# Round by round: a nanobody against a clostridial ribosome-associated protein

Target, a ribosome-associated protein from Clostridia (possibly one domain of it): MPSKNVPITTPSIRLDQFLKWAGIAATGGQAKEMIAGGLVRVNGQTEKRRSHPIGPGDEVEIKGDSYKLTAAPVD

Starting nanobody, 114 residues: QVQLVESGGGLVQVGGSLRLSCVVSGSISGPGVMGWYRQAPGKRREMVADIMVIGIANYAGSVKGRFTISRDNAKKTSYLQMNNVKPEDTGVYYCRLLFGDRYWGQGTQVTVSS

Backbone model:
């Protein structure tokens, strides 16, 4: 699979906020259900905490799609 | 419930341009990550491009600089502008939506001729 990069402008983002921000989930509740249901991996490991922070260098996998978070250029 | 309908496929000459469209419809259609994948005969389906609801796009290396993905959130539509097409771009192009789960369109054929 080609690399899928997601630049973020903050040092971190909550996992549930990432799913909503990307549009993978419409609501916090949907994001919570996906995460608690084991559908999301962070750096190759299933993550079940919706509040788990992710940031530049982390990789999030959802339903076989992987996204690498990167630091957006400041300025 | 969720339907993805591709259009715009067809025959295009090497070096030419073609624009694909995908309309997402249904009562539960959310914003989603919209994408385009392609499959040539005898090969695996591969990602071409995708775009998040906020407009962040990613491209396969083989199409970067030649193809552009965009979206119109009000129309629930994604577009793939294919410029400077090559013979290796021939294949069936599938629209894909990631929203809670993965949803696929039926595919549209693109054939690049010399």
């Amino acid at each position: 699979m080609p690399s899928k990069n997601v630049p973020i402008t903050t040092p971190s983002i909550r996992l549930d906020q990432f799913l909503k921000w990307a549009g993978i989930a419409a609501t916090g509740g949907q994001a919570k259900e996906m995460i608690a249901g084991g559908l999301v991996r962070v750096n190759g490991q299933t993550e079940k905490r919706r509040s788990h922070p992710i940031g530049p260098g982390d990789e999030v996998e959802i339903k076989g799609d992987s996204y690498k978070l990167t630091a957006a250029p400041v300025d | 419930q969720v339907q993805l309908v591709e259009s715009g496929g067809g025959l295009v000459q090497v070096g030419g341009s073609l624009r694909l469209s995908c309309v997402v419809s249904g009562s539960i259609s959310g914003p989603g990550v919209m994408g385009w994948y392609r499959q040539a005969p005898g090969k695996r389906r591969e990602m071409v491009a995708d775009i998040m609801v906020i407009g962040i796009a990613n491209y396969a290396g083989s199409v970067k600089g030649r193809f552009t993905i965009s979206r119109d959130n009000a129309k629930k539509t994604s577009y793939l502008q294919m410029n400077n097409v090559k013979p290796e771009d021939t294949g069936v192009y599938y629209c894909r939506l990631l929203f809670g789960d993965r949803y696929w369109g039926q595919g549209t054929q693109v054939t690049v001729s010399s």

Both chains were numbered sequentially from their first residue. Every structure and every verdict below came from computer prediction; nothing was measured at the bench.

The site on the target combined three surfaces. One edge was a strand running from Lys4 to Pro7, with Ile62, Asp65 and Tyr67 on neighboring strands. Beside it lay helical residues including Trp21 and Ala22, then a small loop, Gly23 to Ala26. Lys63 sat in another loop. The patch was therefore mostly greasy, with two lysines and one aspartate among the nonpolar residues.

In the starting model, the binder's CDR2 covered the strand edge and Trp21: Asp50 paired with the target's Lys4, Met52 lay on Val6, Ala22 and Tyr67, and Asn58 bonded to the backbone of Asn5. CDR3 covered the loops, with Leu98 and Phe99 against Ile24. In CDR1, Gly32 shared a backbone hydrogen bond with the target's Gly23. This design was the first incumbent.

## Round 1

Two CDR3 mutations came together: alanine in place of Leu98, and tyrosine in place of Asp101. Leu98 had rested against the target's Ile24, Lys63 and Asp65, while Asp101 had formed a salt bridge with Lys63.

The pair was predicted to be damaging, and the incumbent stayed. Neither new residue was placed with confidence. A likely reason is that the pair removed both a greasy side chain and the negative charge facing Lys63, though the two losses could not be separated.

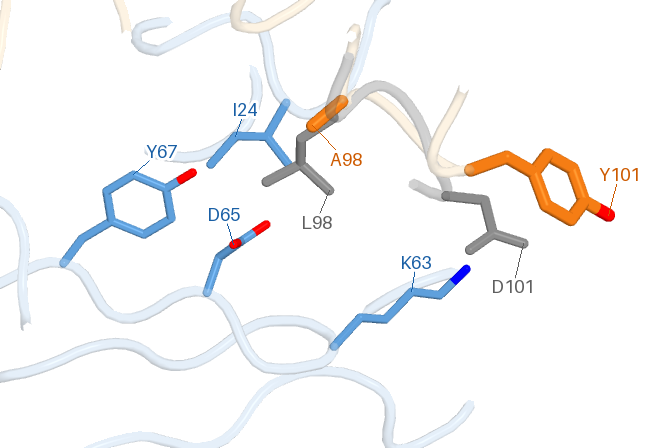
Alanine in place of Leu98 and tyrosine in place of Asp101, with old side chains gray, new ones orange and the target's Ile24, Lys63, Asp65 and Tyr67 blue. Dashes in these pictures mark polar contacts in a single prediction; a bond that most other predictions lack is treated as absent in the text.

## Round 2

Position 98 changed again, this time to phenylalanine in place of Leu98, along with isoleucine in place of Arg102. Arg102 had lain along the target's Lys63, bonded to its backbone and formed a salt bridge with Asp65.

Together these mutations were predicted to be advantageous, and both were carried forward. Phe98 touched Ile24, Ile62 and Lys63; Ile102 kept only its contact with Lys63. The larger aromatic ring probably suited the greasy ground around Ile24 and Ile62, apparently enough to offset the lost polar bonds.

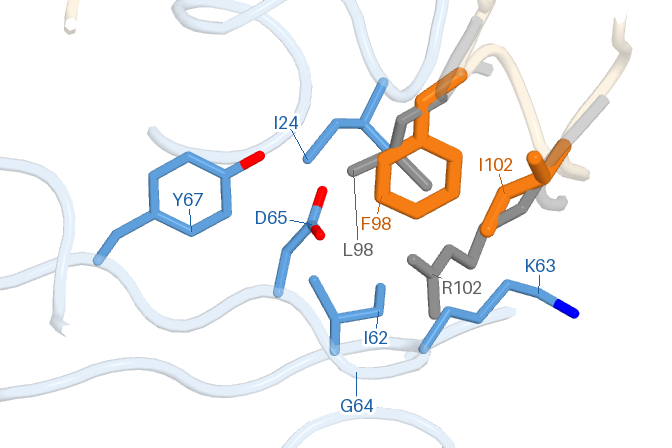
Phenylalanine in place of Leu98 and isoleucine in place of Arg102, near the target's Ile24, Ile62, Lys63 and Asp65.

## Round 3

Valine in place of Ile56 was paired with alanine in place of Phe98. In the incumbent, Ile56 lay against the target's Pro7, and Phe98 covered Ile24, Ile62 and Lys63.

The prediction was severely damaging, so neither mutation was kept. No trustworthy placement emerged for either residue. Valine is only slightly smaller than isoleucine, whereas alanine gives up the whole ring, so the loss at 98 is the likelier culprit, but the pair was not split.

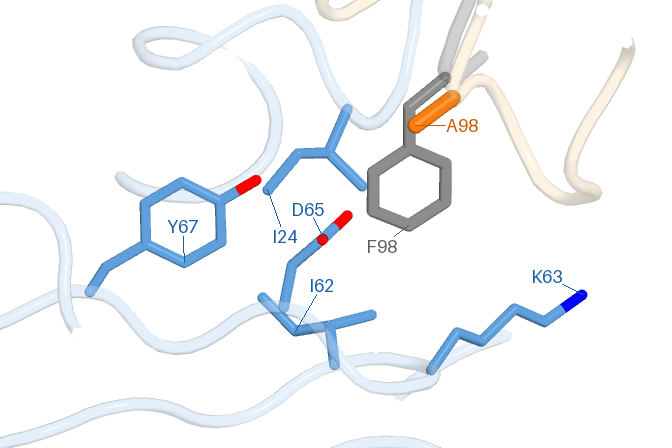
Alanine in place of Phe98, beside the target's Ile24, Ile62 and Lys63.

## Round 4

Three mutations arrived at once: arginine in place of Val33, tryptophan in place of Asp50, and lysine in place of Arg96. Val33 had touched the target's Ala22. Asp50 had paired with Lys4, and Arg96 with Asp65.

This set was expected to be severely damaging, and the incumbent stood. The model found no reliable position for any of the three. Tryptophan cannot supply the negative charge that had answered Lys4, which may be part of the cause; lysine at least kept the positive charge at 96.

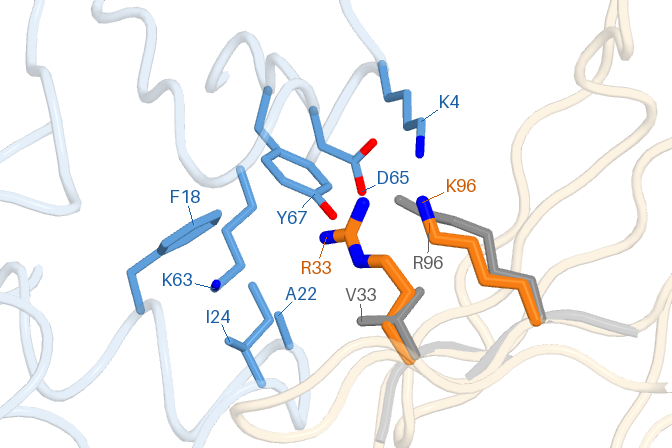
Arginine in place of Val33 and lysine in place of Arg96, laid onto the earlier pose near the target's Lys4, Ala22 and Asp65.

## Round 5

CDR1 took two mutations: aspartate in place of Ser29, which had only grazed the target's Ala26, and glutamate in place of Val33, which had rested on Ala22.

Again the computed result was severely damaging, and both were dropped. Asp29 held no lasting contact. Glu33 did find partners, a salt bridge with Lys4 and a hydrogen bond to Tyr67, but it also sat near the like-charged Asp65. Elsewhere, the binder lost Gly32's backbone bond to Gly23 and Met47's contact with Lys4. Repulsion from Asp65 and those losses probably outweighed the new bonds.

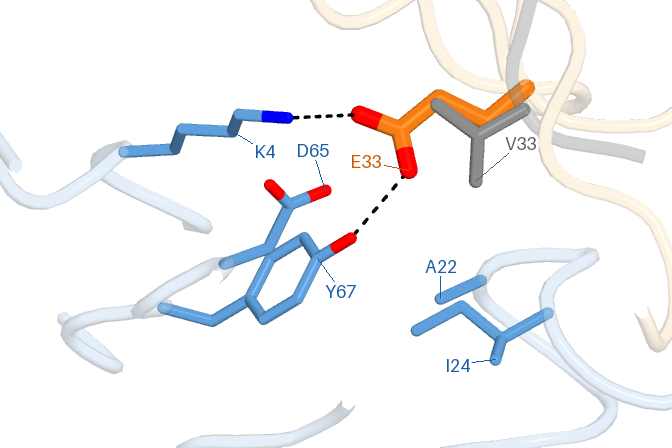
Glutamate in place of Val33, near the target's Lys4, Ala22, Asp65 and Tyr67.

## Round 6

Leucine replaced Gly32, leucine replaced Phe98, and tyrosine replaced Phe99. Gly32 had held its backbone bond to the target's Gly23; Phe98 had covered Ile24, Ile62 and Lys63; Phe99 had touched Ile24, Ala25, Ala26 and Gln30.

The trio was predicted to be severely damaging and went no further. Leu32 merely brushed Gly23, Leu98 kept only Ile24, and Tyr99 kept only Ala26. The broad loss of contact fits the verdict, without showing which mutation began it.

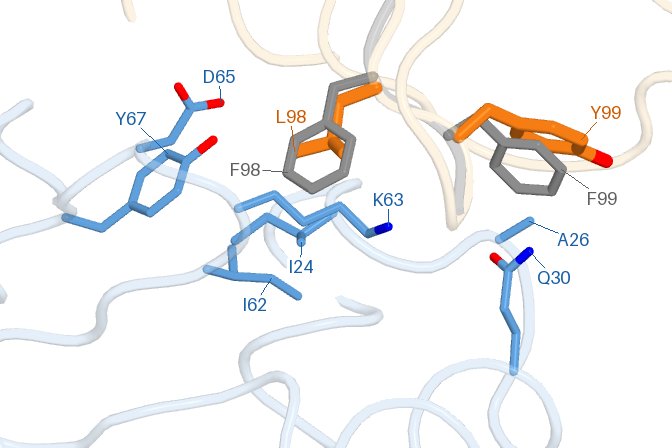
Leucine in place of Phe98 and tyrosine in place of Phe99, near the target's Ile24, Ala26, Gln30 and Ile62.

## Round 7

Valine was placed at two positions, in place of Met52 and in place of Gly100. Met52 had reached the target's Val6, Phe18, Ala22 and Tyr67. Gly100 had shared a backbone hydrogen bond with Ile24.

Modelled as damaging, the pair was rejected. Val100 kept the backbone bond and added contact with Gln30, but Val52 only skimmed Val6 and Ala22. Valine is shorter than methionine, so lost reach at 52 is a reasonable, unproven explanation.

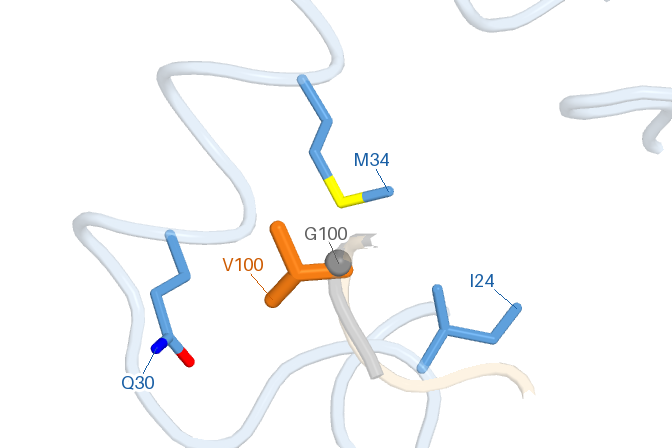
Valine in place of Gly100, near the target's Ile24, Gln30 and Met34.

## Round 8

Histidine in place of Ser29 came with alanine in place of Val53. Ser29 had made marginal contact with the target's Ala26. Val53 had touched Gly23 and shared a backbone hydrogen bond with Ala22.

The model judged this pair advantageous, and both residues joined the incumbent. His29 still only skimmed Ala26, while Ala53 kept the backbone bond but gave up the contact with Gly23. The listed contacts do not explain the gain.

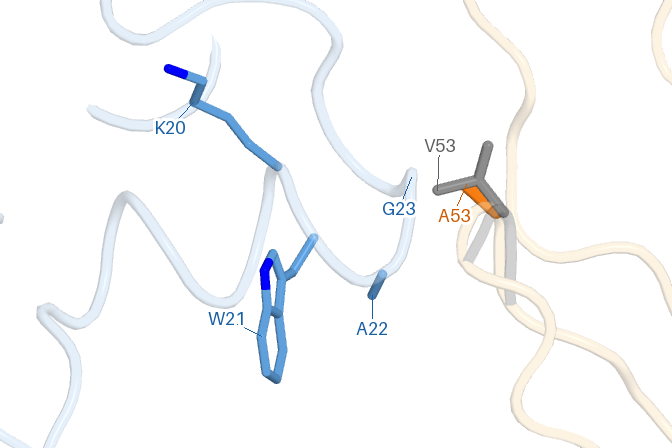
Alanine in place of Val53, near the target's Trp21, Ala22 and Gly23.

## Round 9

Leucine in place of Pro31 was tried with tyrosine in place of Ile54. Pro31 had lightly touched the target's Gly23, and Ile54 had lain against Trp21.

The two were predicted to be tolerated, with no clear change, so the incumbent was retained unaltered. Leu31 touched Gly23 as lightly as proline had. Tyr54 met Trp21 only marginally, but the unchanged Ile56 now rested on that tryptophan, which may have balanced the loss.

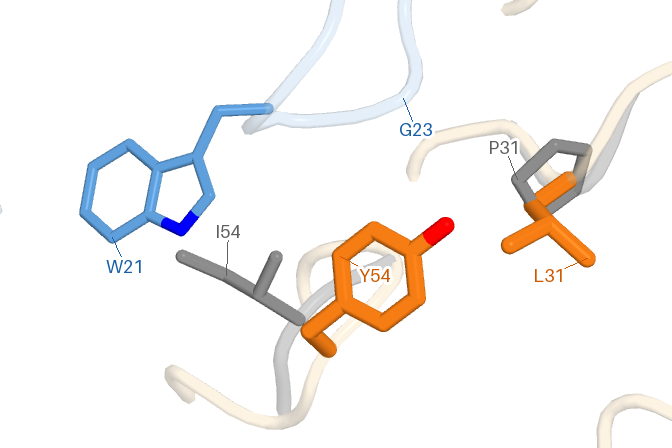
Tyrosine in place of Ile54 and leucine in place of Pro31, near the target's Trp21 and Gly23.

## Round 10

Leucine in place of Pro31 returned, now beside threonine in place of Asn58. Asn58 had touched the target's Lys4 and, through its side chain, bonded to the backbone of Asn5.

This combination was computed to be damaging and was not adopted. Yet Thr58 preserved both of asparagine's interactions, and Ile56 gained contact with Trp21, so the contacts leave the result unexplained. Leu31 had been part of a tolerated pair, which casts some suspicion on Thr58 but does not settle the matter.

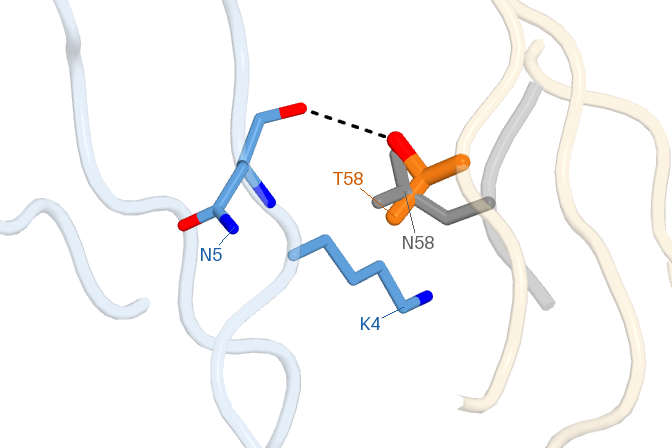
Threonine in place of Asn58, near the target's Lys4 and Asn5.

## Round 11

Tyrosine stood in place of Met52 and asparagine in place of Arg96. Met52 had lain across the target's Val6, Phe18, Ala22 and Tyr67; Arg96 had paired with Asp65 while sitting close to Lys4.

The outlook was severely damaging, and the incumbent held. Neither replacement settled into a dependable position. Asparagine carries no charge with which to answer Asp65, a plausible contributor, although the bulkier ring at 52 was not tested apart from it.

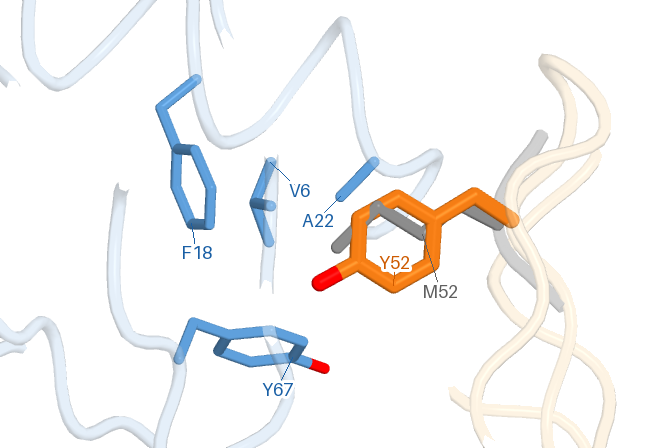
Tyrosine in place of Met52, laid onto the earlier pose near the target's Val6, Phe18, Ala22 and Tyr67.

## Round 12

Three mutations were combined: tryptophan in place of Asp50, valine in place of Phe99, and glutamate in place of Asp101. Asp50 had paired with the target's Lys4, Phe99 had covered Ile24 through Ala26 and Gln30, and Asp101 had paired with Lys63.

Severely damaging was the prediction, and all three were discarded. None was confidently placed. Glutamate preserved the charge at 101, whereas tryptophan removed the one at 50, making the lost partner for Lys4 a fair suspicion.

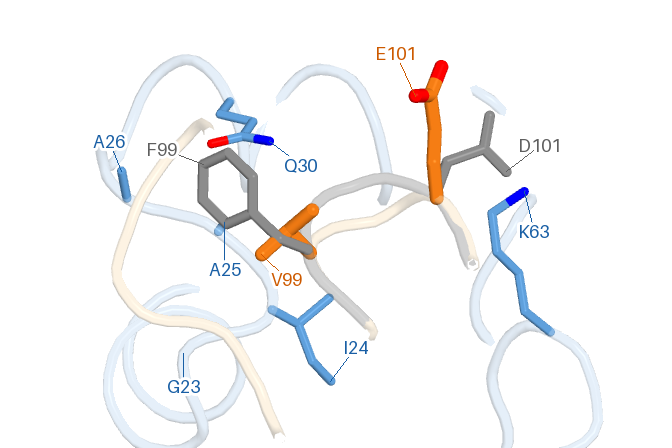
Valine in place of Phe99 and glutamate in place of Asp101, laid onto the earlier pose near the target's Ile24, Ala26, Gln30 and Lys63.

## Round 13

Leucine replaced Gly32, serine replaced Ala53, and tyrosine replaced Arg96. Gly32 and Ala53 had made backbone hydrogen bonds with the target's Gly23 and Ala22 respectively; Arg96 had paired with Asp65.

The set was predicted to be severely damaging, leaving the incumbent in place. No firm arrangement appeared for any of them. Tyrosine lacks arginine's positive charge, and leucine is far bulkier than glycine; either could have contributed.

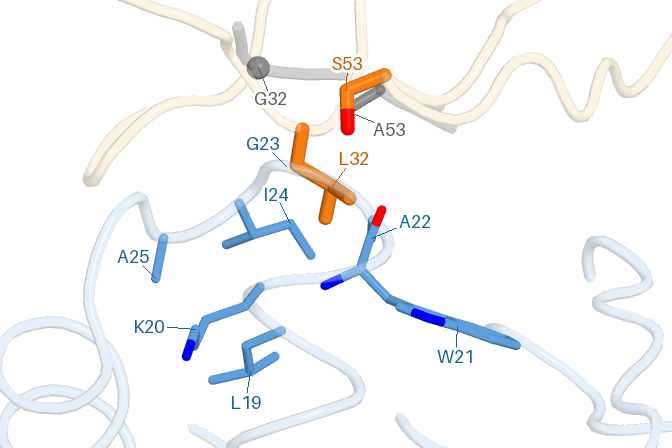
Leucine in place of Gly32 and serine in place of Ala53, laid onto the earlier pose near the target's Trp21, Ala22 and Gly23.

## Round 14

Leucine in place of Pro31 appeared with valine in place of Ile54 and valine in place of Phe99. Pro31 had brushed the target's Gly23, Ile54 had rested on Trp21, and Phe99 had covered Ile24, Ala25, Ala26 and Gln30.

As a set, these were predicted to be advantageous, and all three were carried forward. Val54 stayed on Trp21, where Ile56 joined it. Val99 kept only Ala26, and Leu31 lost its slight contact. The added cover on Trp21 may have helped, but the overall contacts do not fully account for the gain.

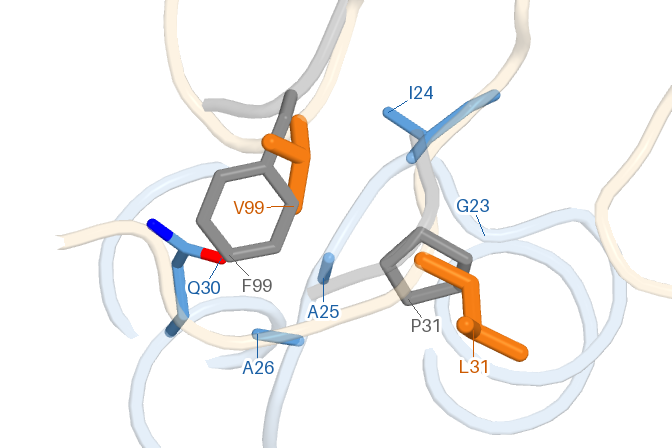
Valine in place of Phe99 and leucine in place of Pro31, near the target's Gly23, Ile24, Ala26 and Gln30.

## Round 15

Phenylalanine in place of Met52 was joined by arginine in place of Ile102, restoring the starting residue there. Met52 had touched the target's Val6, Ala22 and Tyr67, and Ile102 had lain on Lys63.

The prediction came back severely damaging, and both were refused. On paper the contacts grew: Phe52 added Trp21, and Arg102 regained its bond to Lys63's backbone and its salt bridge with Asp65. The contacts therefore do not explain the verdict.

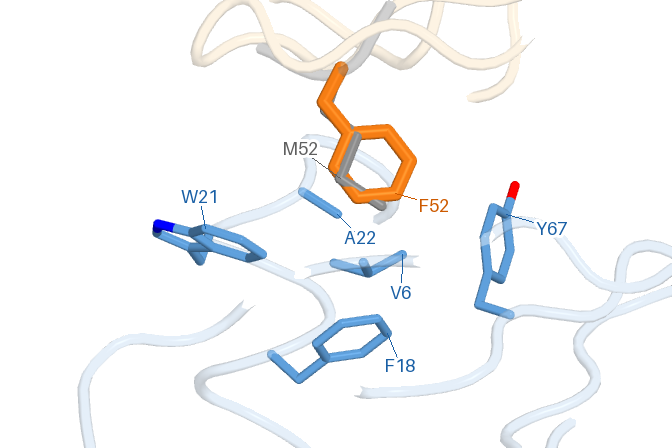
Phenylalanine in place of Met52, near the target's Val6, Trp21, Ala22 and Tyr67.

## Round 16

Lysine in place of Gly32 was paired with glutamine in place of Arg96. Gly32 had held its backbone bond to the target's Gly23, and Arg96 its salt bridge with Asp65.

Both were set aside, since the pair was predicted to be severely damaging. Neither residue had a credible placement. Glutamine is polar but uncharged, so the lost attraction to Asp65 may have mattered, as may the long side chain at 32.

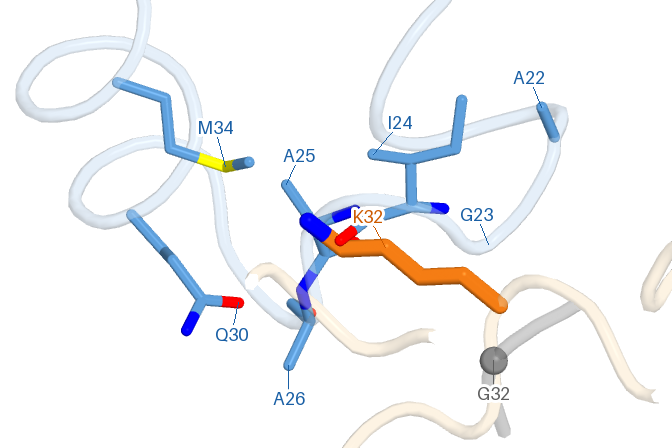
Lysine in place of Gly32, laid onto the earlier pose near the target's Ala22, Gly23 and Ile24.

## Round 17

The same two positions changed more gently: alanine in place of Gly32 and lysine in place of Arg96. The contacts at stake were again the backbone bond to the target's Gly23 and the salt bridge with Asp65.

Even so, the mutations were expected to be severely damaging, and the incumbent remained. Neither was confidently placed. Lysine kept the positive charge, so charge loss cannot be the reason here; even alanine's small side chain may have been too much at 32, but the pairing leaves that open.

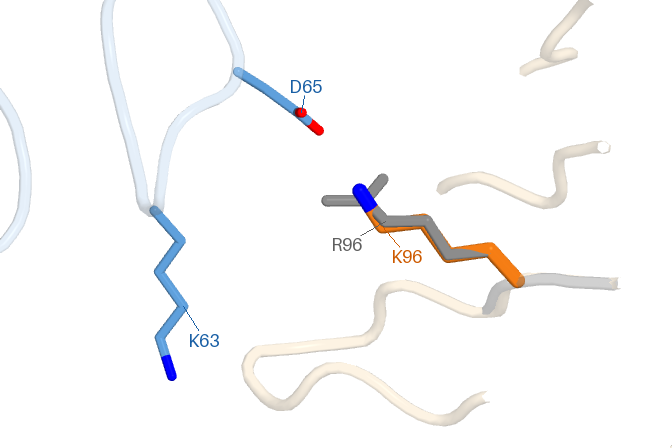
Lysine in place of Arg96, laid onto the earlier pose near the target's Lys63 and Asp65.

## Round 18

Asparagine in place of Gly30 came with leucine in place of Val99. Gly30 had made slight contact with the target's Ala26, on which Val99 also rested.

The pair was predicted to be damaging, and neither mutation was taken up. Asn30 brushed Gly23, Ala25 and Ala26, and Leu99 stayed on Ala26, but Gly32 lost its backbone bond to Gly23. That loss is the likeliest reason visible in the model.

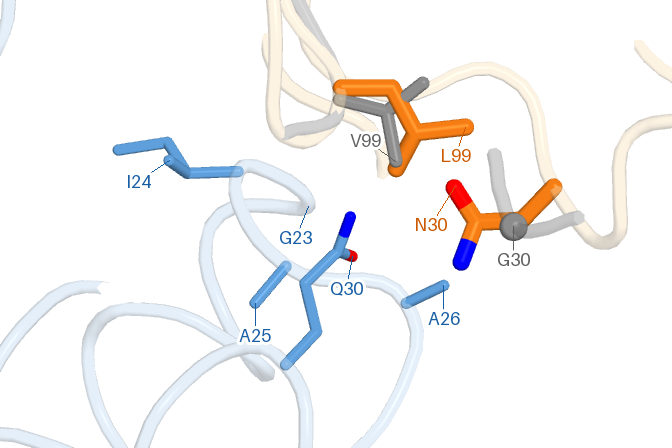
Leucine in place of Val99 and asparagine in place of Gly30, near the target's Gly23, Ala25 and Ala26.

## The resulting design

The incumbent from round 14 was the overall best, predicted to be far better than the start. It differed by His29, Leu31, Ala53, Val54, Phe98, Val99 and Ile102.

Final design: QVQLVESGGGLVQVGGSLRLSCVVSGSIHGLGVMGWYRQAPGKRREMVADIMAVGIANYAGSVKGRFTISRDNAKKTSYLQMNNVKPEDTGVYYCRLFVGDIYWGQGTQVTVSS

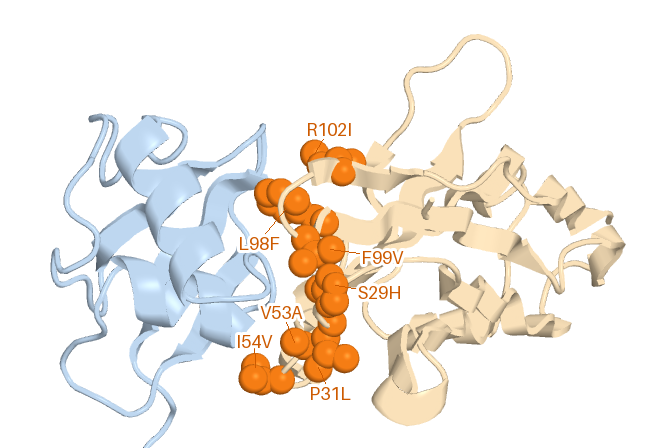
The whole final complex, with the target pale blue, the binder pale orange and the side chains that differ from the start shown as orange spheres.

## What this target wants from a binder

The predictions favor a large aromatic side chain at binder position 98, where phenylalanine met the target's Ile24, Met34, Ile62 and Lys63 in the final model. Alanine there, and a return to leucine, appeared only in losing sets. Nearby, position 99 accepted valine in the best design, so it does not seem to need a ring.

Around the target's Trp21, modest greasy residues served well: valine at 54 and isoleucine at 56, with tyrosine at 54 tolerated in its one trial. Met52 is best left alone, since valine, tyrosine and phenylalanine all came with losses, though never by themselves.

Charge should be matched to the target. Asp50 faced Lys4, Asp101 faced Lys63, and Arg96 faced Asp65; every set that altered one of them lost, even when the charge was kept. Because companions always changed too, this is a strong caution, not proof. At 33, both arginine and glutamate appeared in failing sets, which favors keeping the small, greasy valine.

Finally, the predictions favor protecting the backbone bonds along the target's Ala22, Gly23 and Ile24. Gly32 lost with leucine, lysine or alanine in its place, always in company, so glycine is the prudent choice. Extra polar contacts are no guarantee: Glu33 and Arg102 both gained them in designs predicted to be much worse.